Engineer: The target is a HIT domain-containing protein from Devosiaceae: MSAPADTVVGQRVALAREGRNPWLVARVSSGWVVMSDKQVVPGQLILLADPVVTTLNDLGPRERISFLTDMVLIGDALLAVTGCLRVNYDILGNTDPALHAHIVPRYVSETEERRVMPIWLYDWSTAELFSEDIHGELRRALGVEIARLTLAQAAE

The starting design is a 64-residue minibinder: PKFDIKETLKEVLELMKEILDNGPNEDTIELVKGALEFFKRDNDDFFESEDLAEILDDLEDKLA

Structure prediction before any mutation:
């Protein structure tokens, strides 16, 4: 069994800890928010758990609540920044077996056929790669709104 | 209605001040310090504005 630290998630968390993750959006209580490598829809995010664990159920009760609450906070930021129709949340781990959540904005501009599908059914082979030139303003805006929501929560 | 990053950043800085003014603890101070360093890195172009630079100076004084 490979250790969670050897996964892509583990490698990306290590880069974030070192200040060298080029996808980085924000730090939240339960981990790191990054732009997805491929932006199948603009604003597609991932919450990478830190500490790096294999699955959601490896977290203790307080850490589970923290991770799930952070997912919703990130979704609230997507709604505010992008005006998306709704947010999809997917916790998988079959391909990359360390805890991470996909947090995906869904738009009215998607075709009606595609809007009823999870993004996993989209054609990923032609997806736009993340780049600072194209997605950097969105990355910064999401980082600022996530921080606002985090600080507002702390100020209560 | 469009998302306004400059106004939102201003709200972030004001929330940091609110936290520091209202009985901060070790955890909330570290949260403010981490967020501030992160935002200075990503948003330094916004801190050239007179109003945001003043708020930043106030925050750095509170953290000193």
């Amino acid at each position: 069994m490979s250790a969670p630290a050897d996964t892509v998630v583990g490698q990306r968390v290590a880069l974030a800890r070192e200040g060298r993750n080029p996808w980085l959006v924000a730090r939240v209580s339960s981990g790191w928010v990054v732009m997805s490598d491929k932006q199948v829809v603009p604003g597609q995010l991932i919450l990478l758990a830190d500490p790096v664990v294999t699955t959601l159920n490896d977290l203790g009760p307080r850490e589970r609540i923290s991770f799930l609450t952070d997912m919703v906070l990130i979704g609230d930021a997507l709604l505010a920044v992008t005006g998306c129709l709704r947010v999809n949340y997917d916790i998988l781990g079959n391909t990359d077996p360390a805890l991470h959540a996909h947090i995906v904005p869904r738009y009215v501009s998607e075709t009606e056929e595609r809007r009823v599908m999870p993004i996993w059914l989209y054609d990923w082979s032609t997806a736009e790669l993340f780049s600072e030139d194209i997605h950097g303003e969105l990355r910064r805006a999401l980082g600022v709104e996530i921080a606002r929501l985090t600080l507002a929560q702390a100020a209560e | 209605p469009k998302f306004d990053i400059k106004e939102t950043l201003k709200e972030v800085l004001e929330l940091m001040k609110e936290i520091l003014d209202n009985g901060p603890n070790e955890d909330t101070i570290e949260l403010v310090k981490g967020a501030l360093e992160f935002f200075k890195r990503d948003n330094d172009d916004f801190f050239e504005s007179e109003d945001l630079a003043e708020i930043l100076d106030d925050l750095e004084d509170k953290l000193a």

Where do they meet?

Analyst: Mainly along the target's helical stretch from R139 to A155, which the binder's first two helices cover. Binder F38 also reaches the target's L24 to A26, and binder F3, in the opening loop, lies against target V81. Every structure and effect here comes from computational prediction, not measurement. Each round modifies the template, meaning the best design so far.

Engineer: Are V12→Y in helix 1 and F46→M in helix 2 together predicted to strengthen binding?

Analyst: No, it appears comparable, so the template stays. V12 touches target R148, and the larger tyrosine adds A147 and L151, but binder M16 loses L151, so gains and losses may cancel. Either side chain at 46 only grazes target R140.

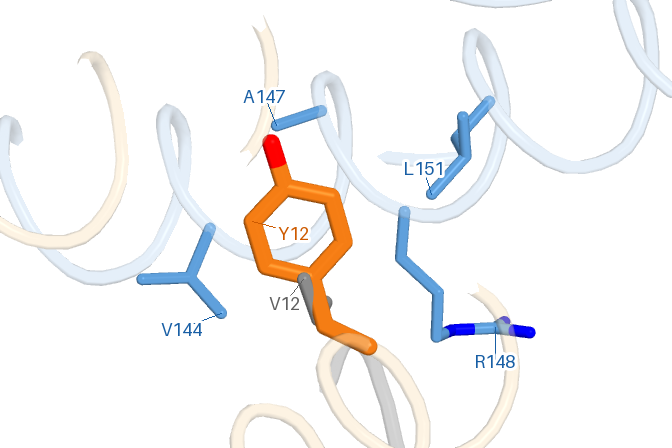
V12→Y, with the old side chain gray, the new one orange, and target V144, A147, R148 and L151 blue. Only one of the repeated predictions is pictured each time, with dashes for its possible hydrogen bonds; the text follows the consensus of the predictions, so the two can differ.

Engineer: Describe in brief the predicted consequence of I5→F with T8→W, both in helix 1.

Analyst: A large decline. I5 rests on target R140, A141 and V144, and T8 on V144 and R148, whereas the variant cannot be placed reliably. The aromatic rings may be too bulky here, though neither is tested alone.

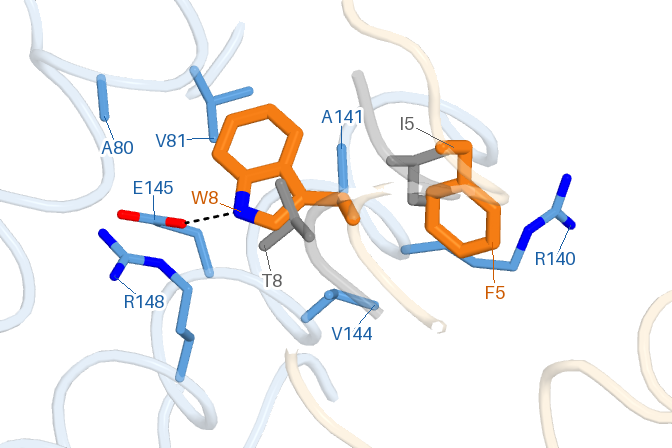
I5→F and T8→W near target R140, A141, V144 and R148.

Engineer: Does F38→I, in helix 2, make this a weaker binder?

Analyst: Not weaker; it is predicted to be stronger, in fact, and becomes the template. Phenylalanine covers target L24, V25 and A26, while isoleucine trades V25 for R27. Binder L31 gains target V28, although binder D45 loses its salt bridge to R140. The compact, branched side chain may seat the helix better against the target's strand.

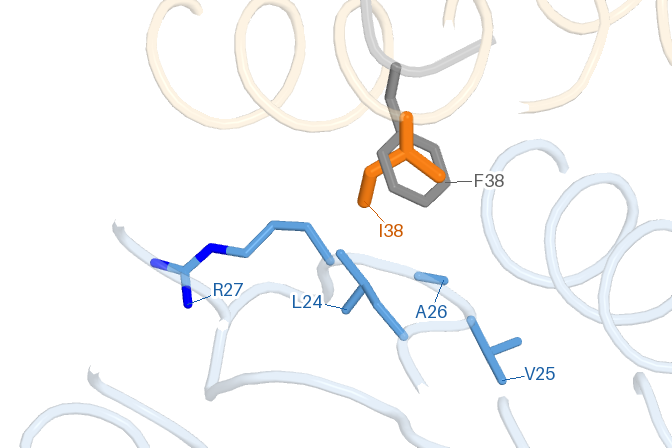
F38→I beside target L24, V25, A26 and R27.

Engineer: Is I5→V bad news for binding?

Analyst: Neither good nor bad in the prediction, and I5 stays. One carbon shorter, valine keeps target A141 but gives up R140 and V144, suggesting that those contacts are dispensable for this position.

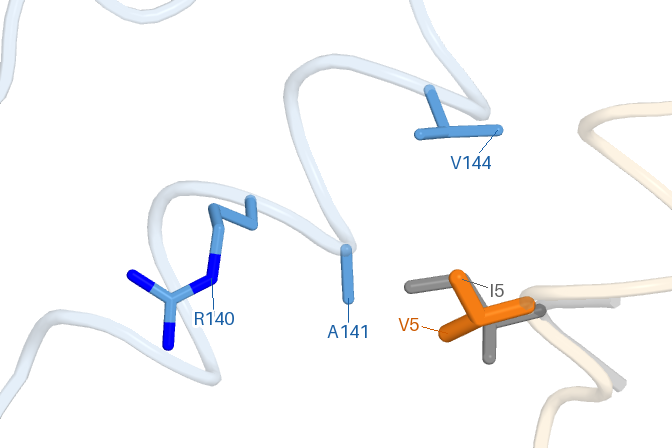
I5→V beside target R140, A141 and V144.

Engineer: Is A35→L, in helix 2, predicted to strengthen binding?

Analyst: No, it appears comparable and is not kept. Alanine scarcely reaches target L151, while leucine lies against the target's A26, R27, A147 and L151. Binder I5 and L15 lose target R140 and R148 respectively, so filling this space may simply redistribute the packing.

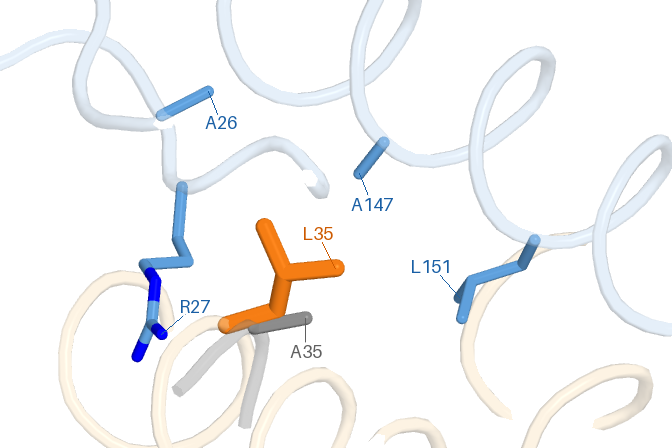
A35→L among target A26, R27, A147 and L151.

Engineer: What is predicted for V32→L with R41→F, both in helix 2?

Analyst: Decline. Position 32 only brushes target L151 either way. R41 hydrogen-bonds to the backbone of target L24, while phenylalanine finds no lasting contact, and binder I38 loses target R27. Losing that bond may outweigh relieving the repulsion between R41 and target R139, but the substitutions are not separated.

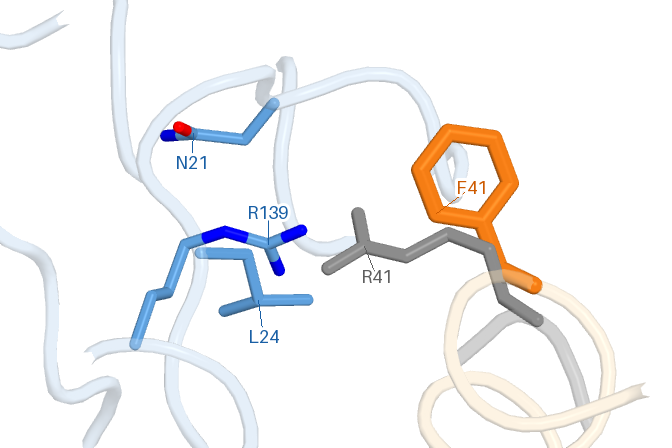
R41→F near target N21, L24 and R139.

Engineer: Does F3→V, in the opening loop, weaken binding?

Analyst: Not weaker, just equivalent as modelled, so F3 stays. The ring touches target V81, A141 and E145, whereas valine sits on A80 and V81, and binder K2 picks up target G83. The loop apparently manages without an aromatic here.

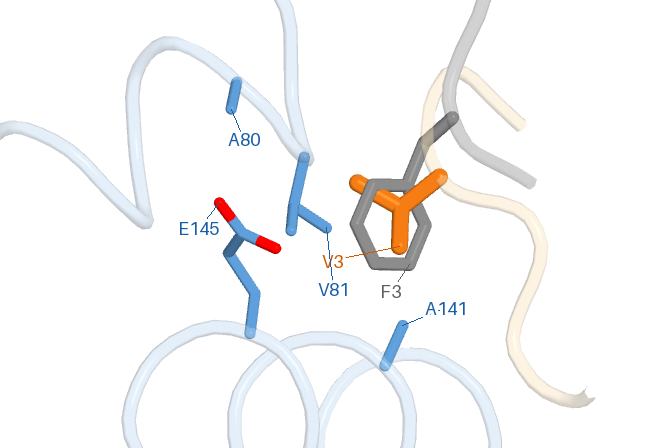
F3→V with target A80, V81, A141 and E145.

Engineer: Is L31→M with I38→L, both in helix 2, bad news?

Analyst: Yes, very bad news for predicted binding. L31 nestles against target V28 and T150, but methionine only skims T150, L151 and A154. Leucine at 38 keeps target L24 and A26 and loses R27. Both substitutions stay hydrophobic, so shape probably matters at one or both positions.

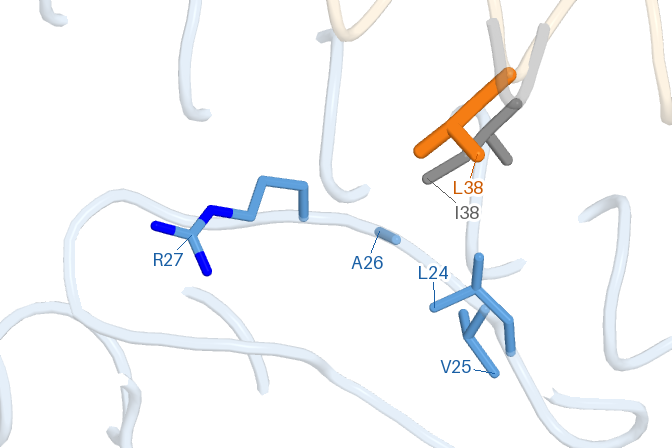
I38→L beside target L24, V25, A26 and R27.

Engineer: Is L15→I in helix 1, with N43→Q in helix 2, predicted to strengthen binding?

Analyst: Yes, it appears stronger, and both enter the template. Position 15 keeps target L151 and A152 but releases R148. N43 grazes target R140 and V144, while glutamine has no stable contact. Binder F39 gains target V144 and A147 as I5 and L9 leave V144. That repacking may help, but neither substitution can take sole credit.

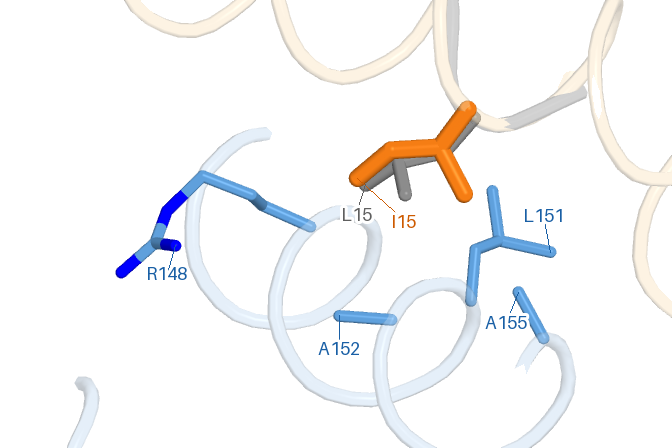
L15→I beside target R148, L151, A152 and A155.

Engineer: Give me a verdict on the predicted effect of P1→F, at the loop's tip, with T8→V.

Analyst: Decline. Proline has no settled contact, while phenylalanine reaches target V81, T82 and G83. Valine, like threonine, touches target V144 and R148. Binder D42 loses a salt bridge to target R140, which may contribute, but the local contacts do not explain the drop.

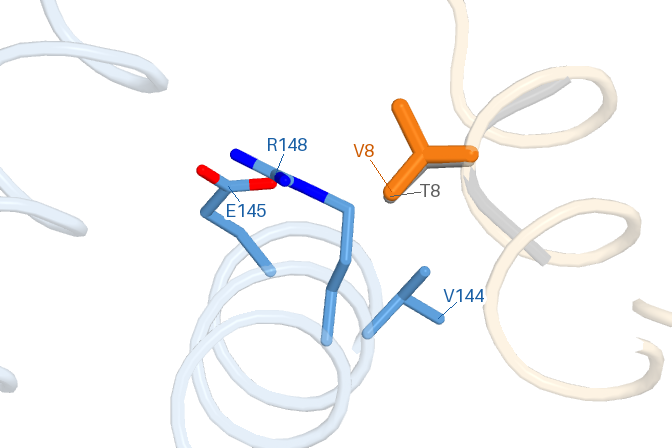
T8→V beside target V144, E145 and R148.

Engineer: Does F3→I with V12→A make a weaker binder?

Analyst: No, a stronger one by prediction, and this is the new template. Position 3 moves from target V81, A141 and E145 to A80 and V81. Alanine at 12 keeps target R148 and drops A147. Binder P1 now rests on target E137 and A141, and K2 forms a backbone-to-backbone hydrogen bond with V81. A better-seated loop is a plausible reason, though either substitution could be responsible.

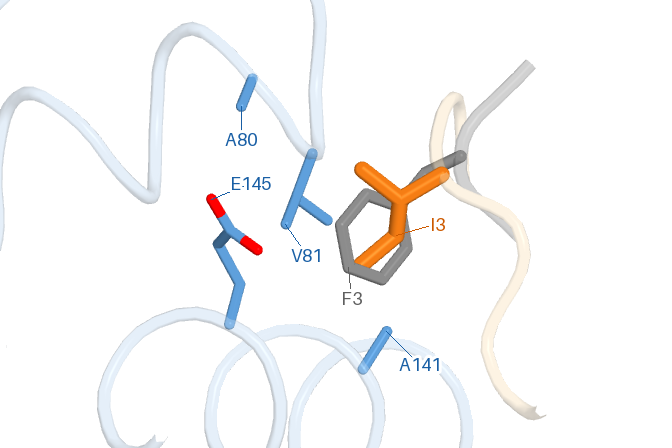
F3→I with target A80, V81, A141 and E145.

Engineer: Is T8→V with L9→V, neighbours in helix 1, bad news?

Analyst: Yes, predicted binding falls. Position 8 retains target V144 and R148, and position 9 goes from brushing V144 to resting on it. However, binder K2 loses target T82, and Q43 loses the hydrogen bond it makes in this template to the backbone of target R140. Both rounds containing T8→V decline, hinting that threonine's hydroxyl is useful, without isolating it.

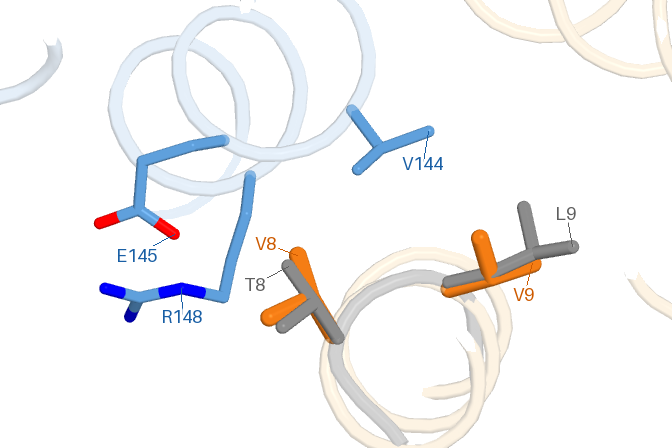
T8→V and L9→V near target V144, E145 and R148.

Engineer: Is the variant with L31→K and A35→L predicted to bind more strongly?

Analyst: No, it appears to bind far more weakly. In the template, L31 lies on target V28 and T150, and A35 grazes A147 and L151. The variant has no dependable placement. Since A35→L alone is neutral on an earlier template, suspicion falls on lysine's charge in a hydrophobic contact.

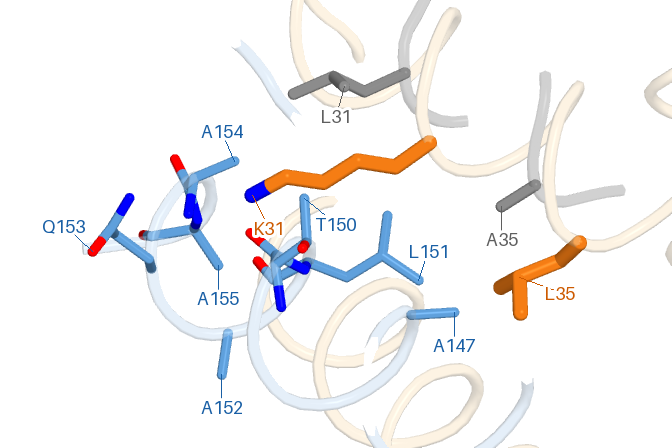
L31→K and A35→L, laid onto the earlier design's pose, near target A147, T150, L151 and A154.

Engineer: What is predicted for T28→Q, in the binder's helix 2?

Analyst: Decline. Threonine hardly reaches target A154, while the longer glutamine hydrogen-bonds to its backbone. Binder D45 also gains a salt bridge to target R140, but P1 loses target E137, and Q43 loses its R140 hydrogen bond and V144 contact. The new bond may come at the cost of fit farther along the helix.

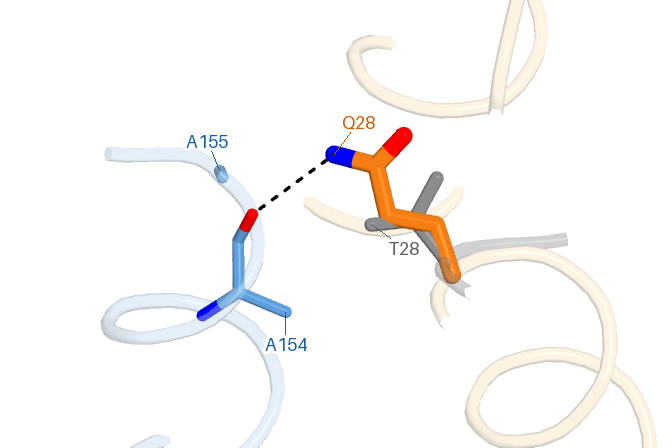
T28→Q beside target A154 and A155.

Engineer: Does P1→F, with D27→Q in helix 2, weaken binding?

Analyst: Not weaker, just equivalent in the prediction, so the template holds. Phenylalanine keeps proline's contacts with target E137 and A141 and adds V81 and L138. Binder position 27 goes from no regular contact to brushing target S29. The added contact brings no evident benefit.

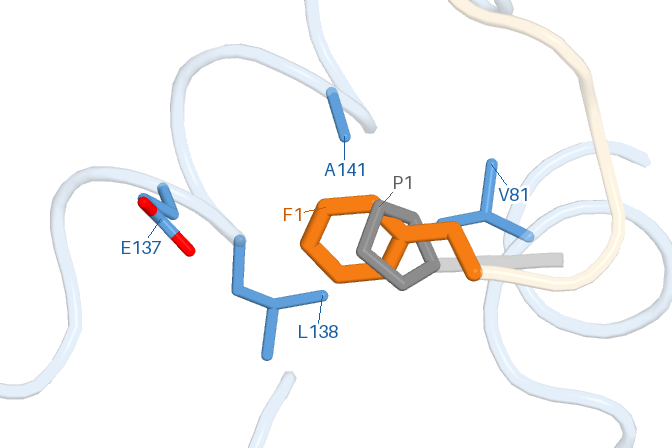
P1→F among target V81, E137, L138 and A141.

Engineer: Is E11→W in helix 1, with I38→E in helix 2, bad news?

Analyst: Yes, predicted binding is far weaker, and the binder sits differently. In the template, E11 forms a salt bridge with target R148, and I38 covers target L24 and A26. In the variant they roughly swap places: W11 lies on the target's V25, A26, G143 and A147, while E38 pairs with R148. This suggests that the strand favors a hydrophobic partner and R148 an acidic one.

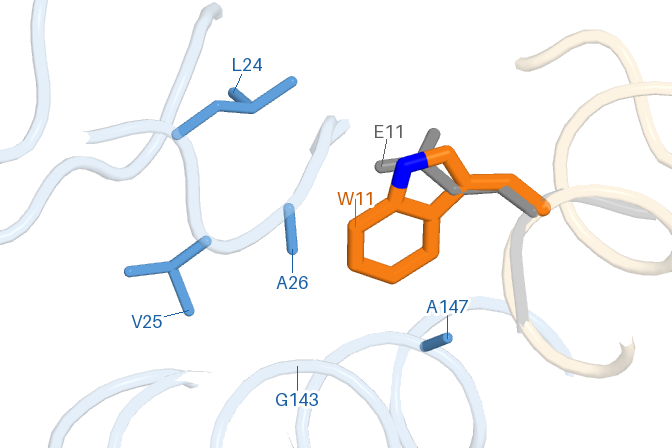
E11→W, with the old binder laid onto the new pose, near target L24, V25, A26, G143 and A147.

Engineer: Which design comes out best overall?

Analyst: The one carrying F3→I, V12→A, L15→I, F38→I and N43→Q, which has a confidently modelled interface and is predicted to bind far better than the start: PKIDIKETLKEALEIMKEILDNGPNEDTIELVKGALEIFKRDQDDFFESEDLAEILDDLEDKLA

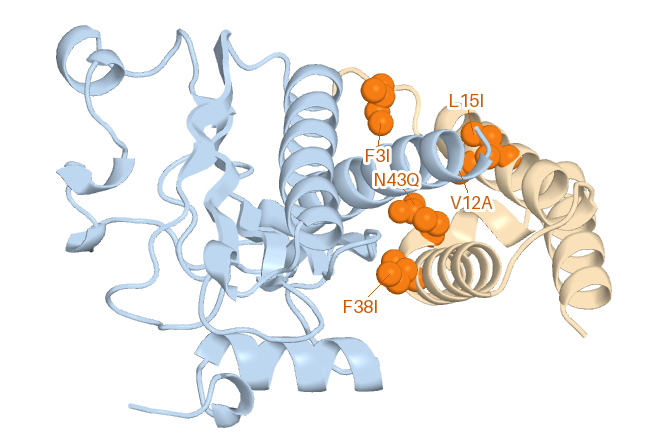
The final complex, with the target pale blue, the binder pale orange and side chains that differ from the start as orange spheres.

Engineer: What does this target want from a binder?

Analyst: The predictions favor well-fitted hydrophobic side chains on helix 2: isoleucine at 38 against target L24 and A26, leucine at 31 against target V28 and T150, and phenylalanine at 39 over V144 and A147. On helix 1, I15, M16 and I19 gather around target L151, while small T8 and A12 sit by R148. In the loop, I3 meets target A80 and V81, beside K2's backbone hydrogen bond.

The favored design also pairs binder E11 and D42 with target R148 and R139, and Q43 with the backbone of R140. Among the retained substitutions, only F38→I has its benefit isolated.

The predictions caution against paired aromatics at binder positions 5 and 8, valine at 8, charge at 31 or 38, methionine at 31 with leucine at 38, phenylalanine at 41 and glutamine at 28, although most of that evidence comes from double substitutions. Extra contacts from larger side chains are not enough to improve predicted binding.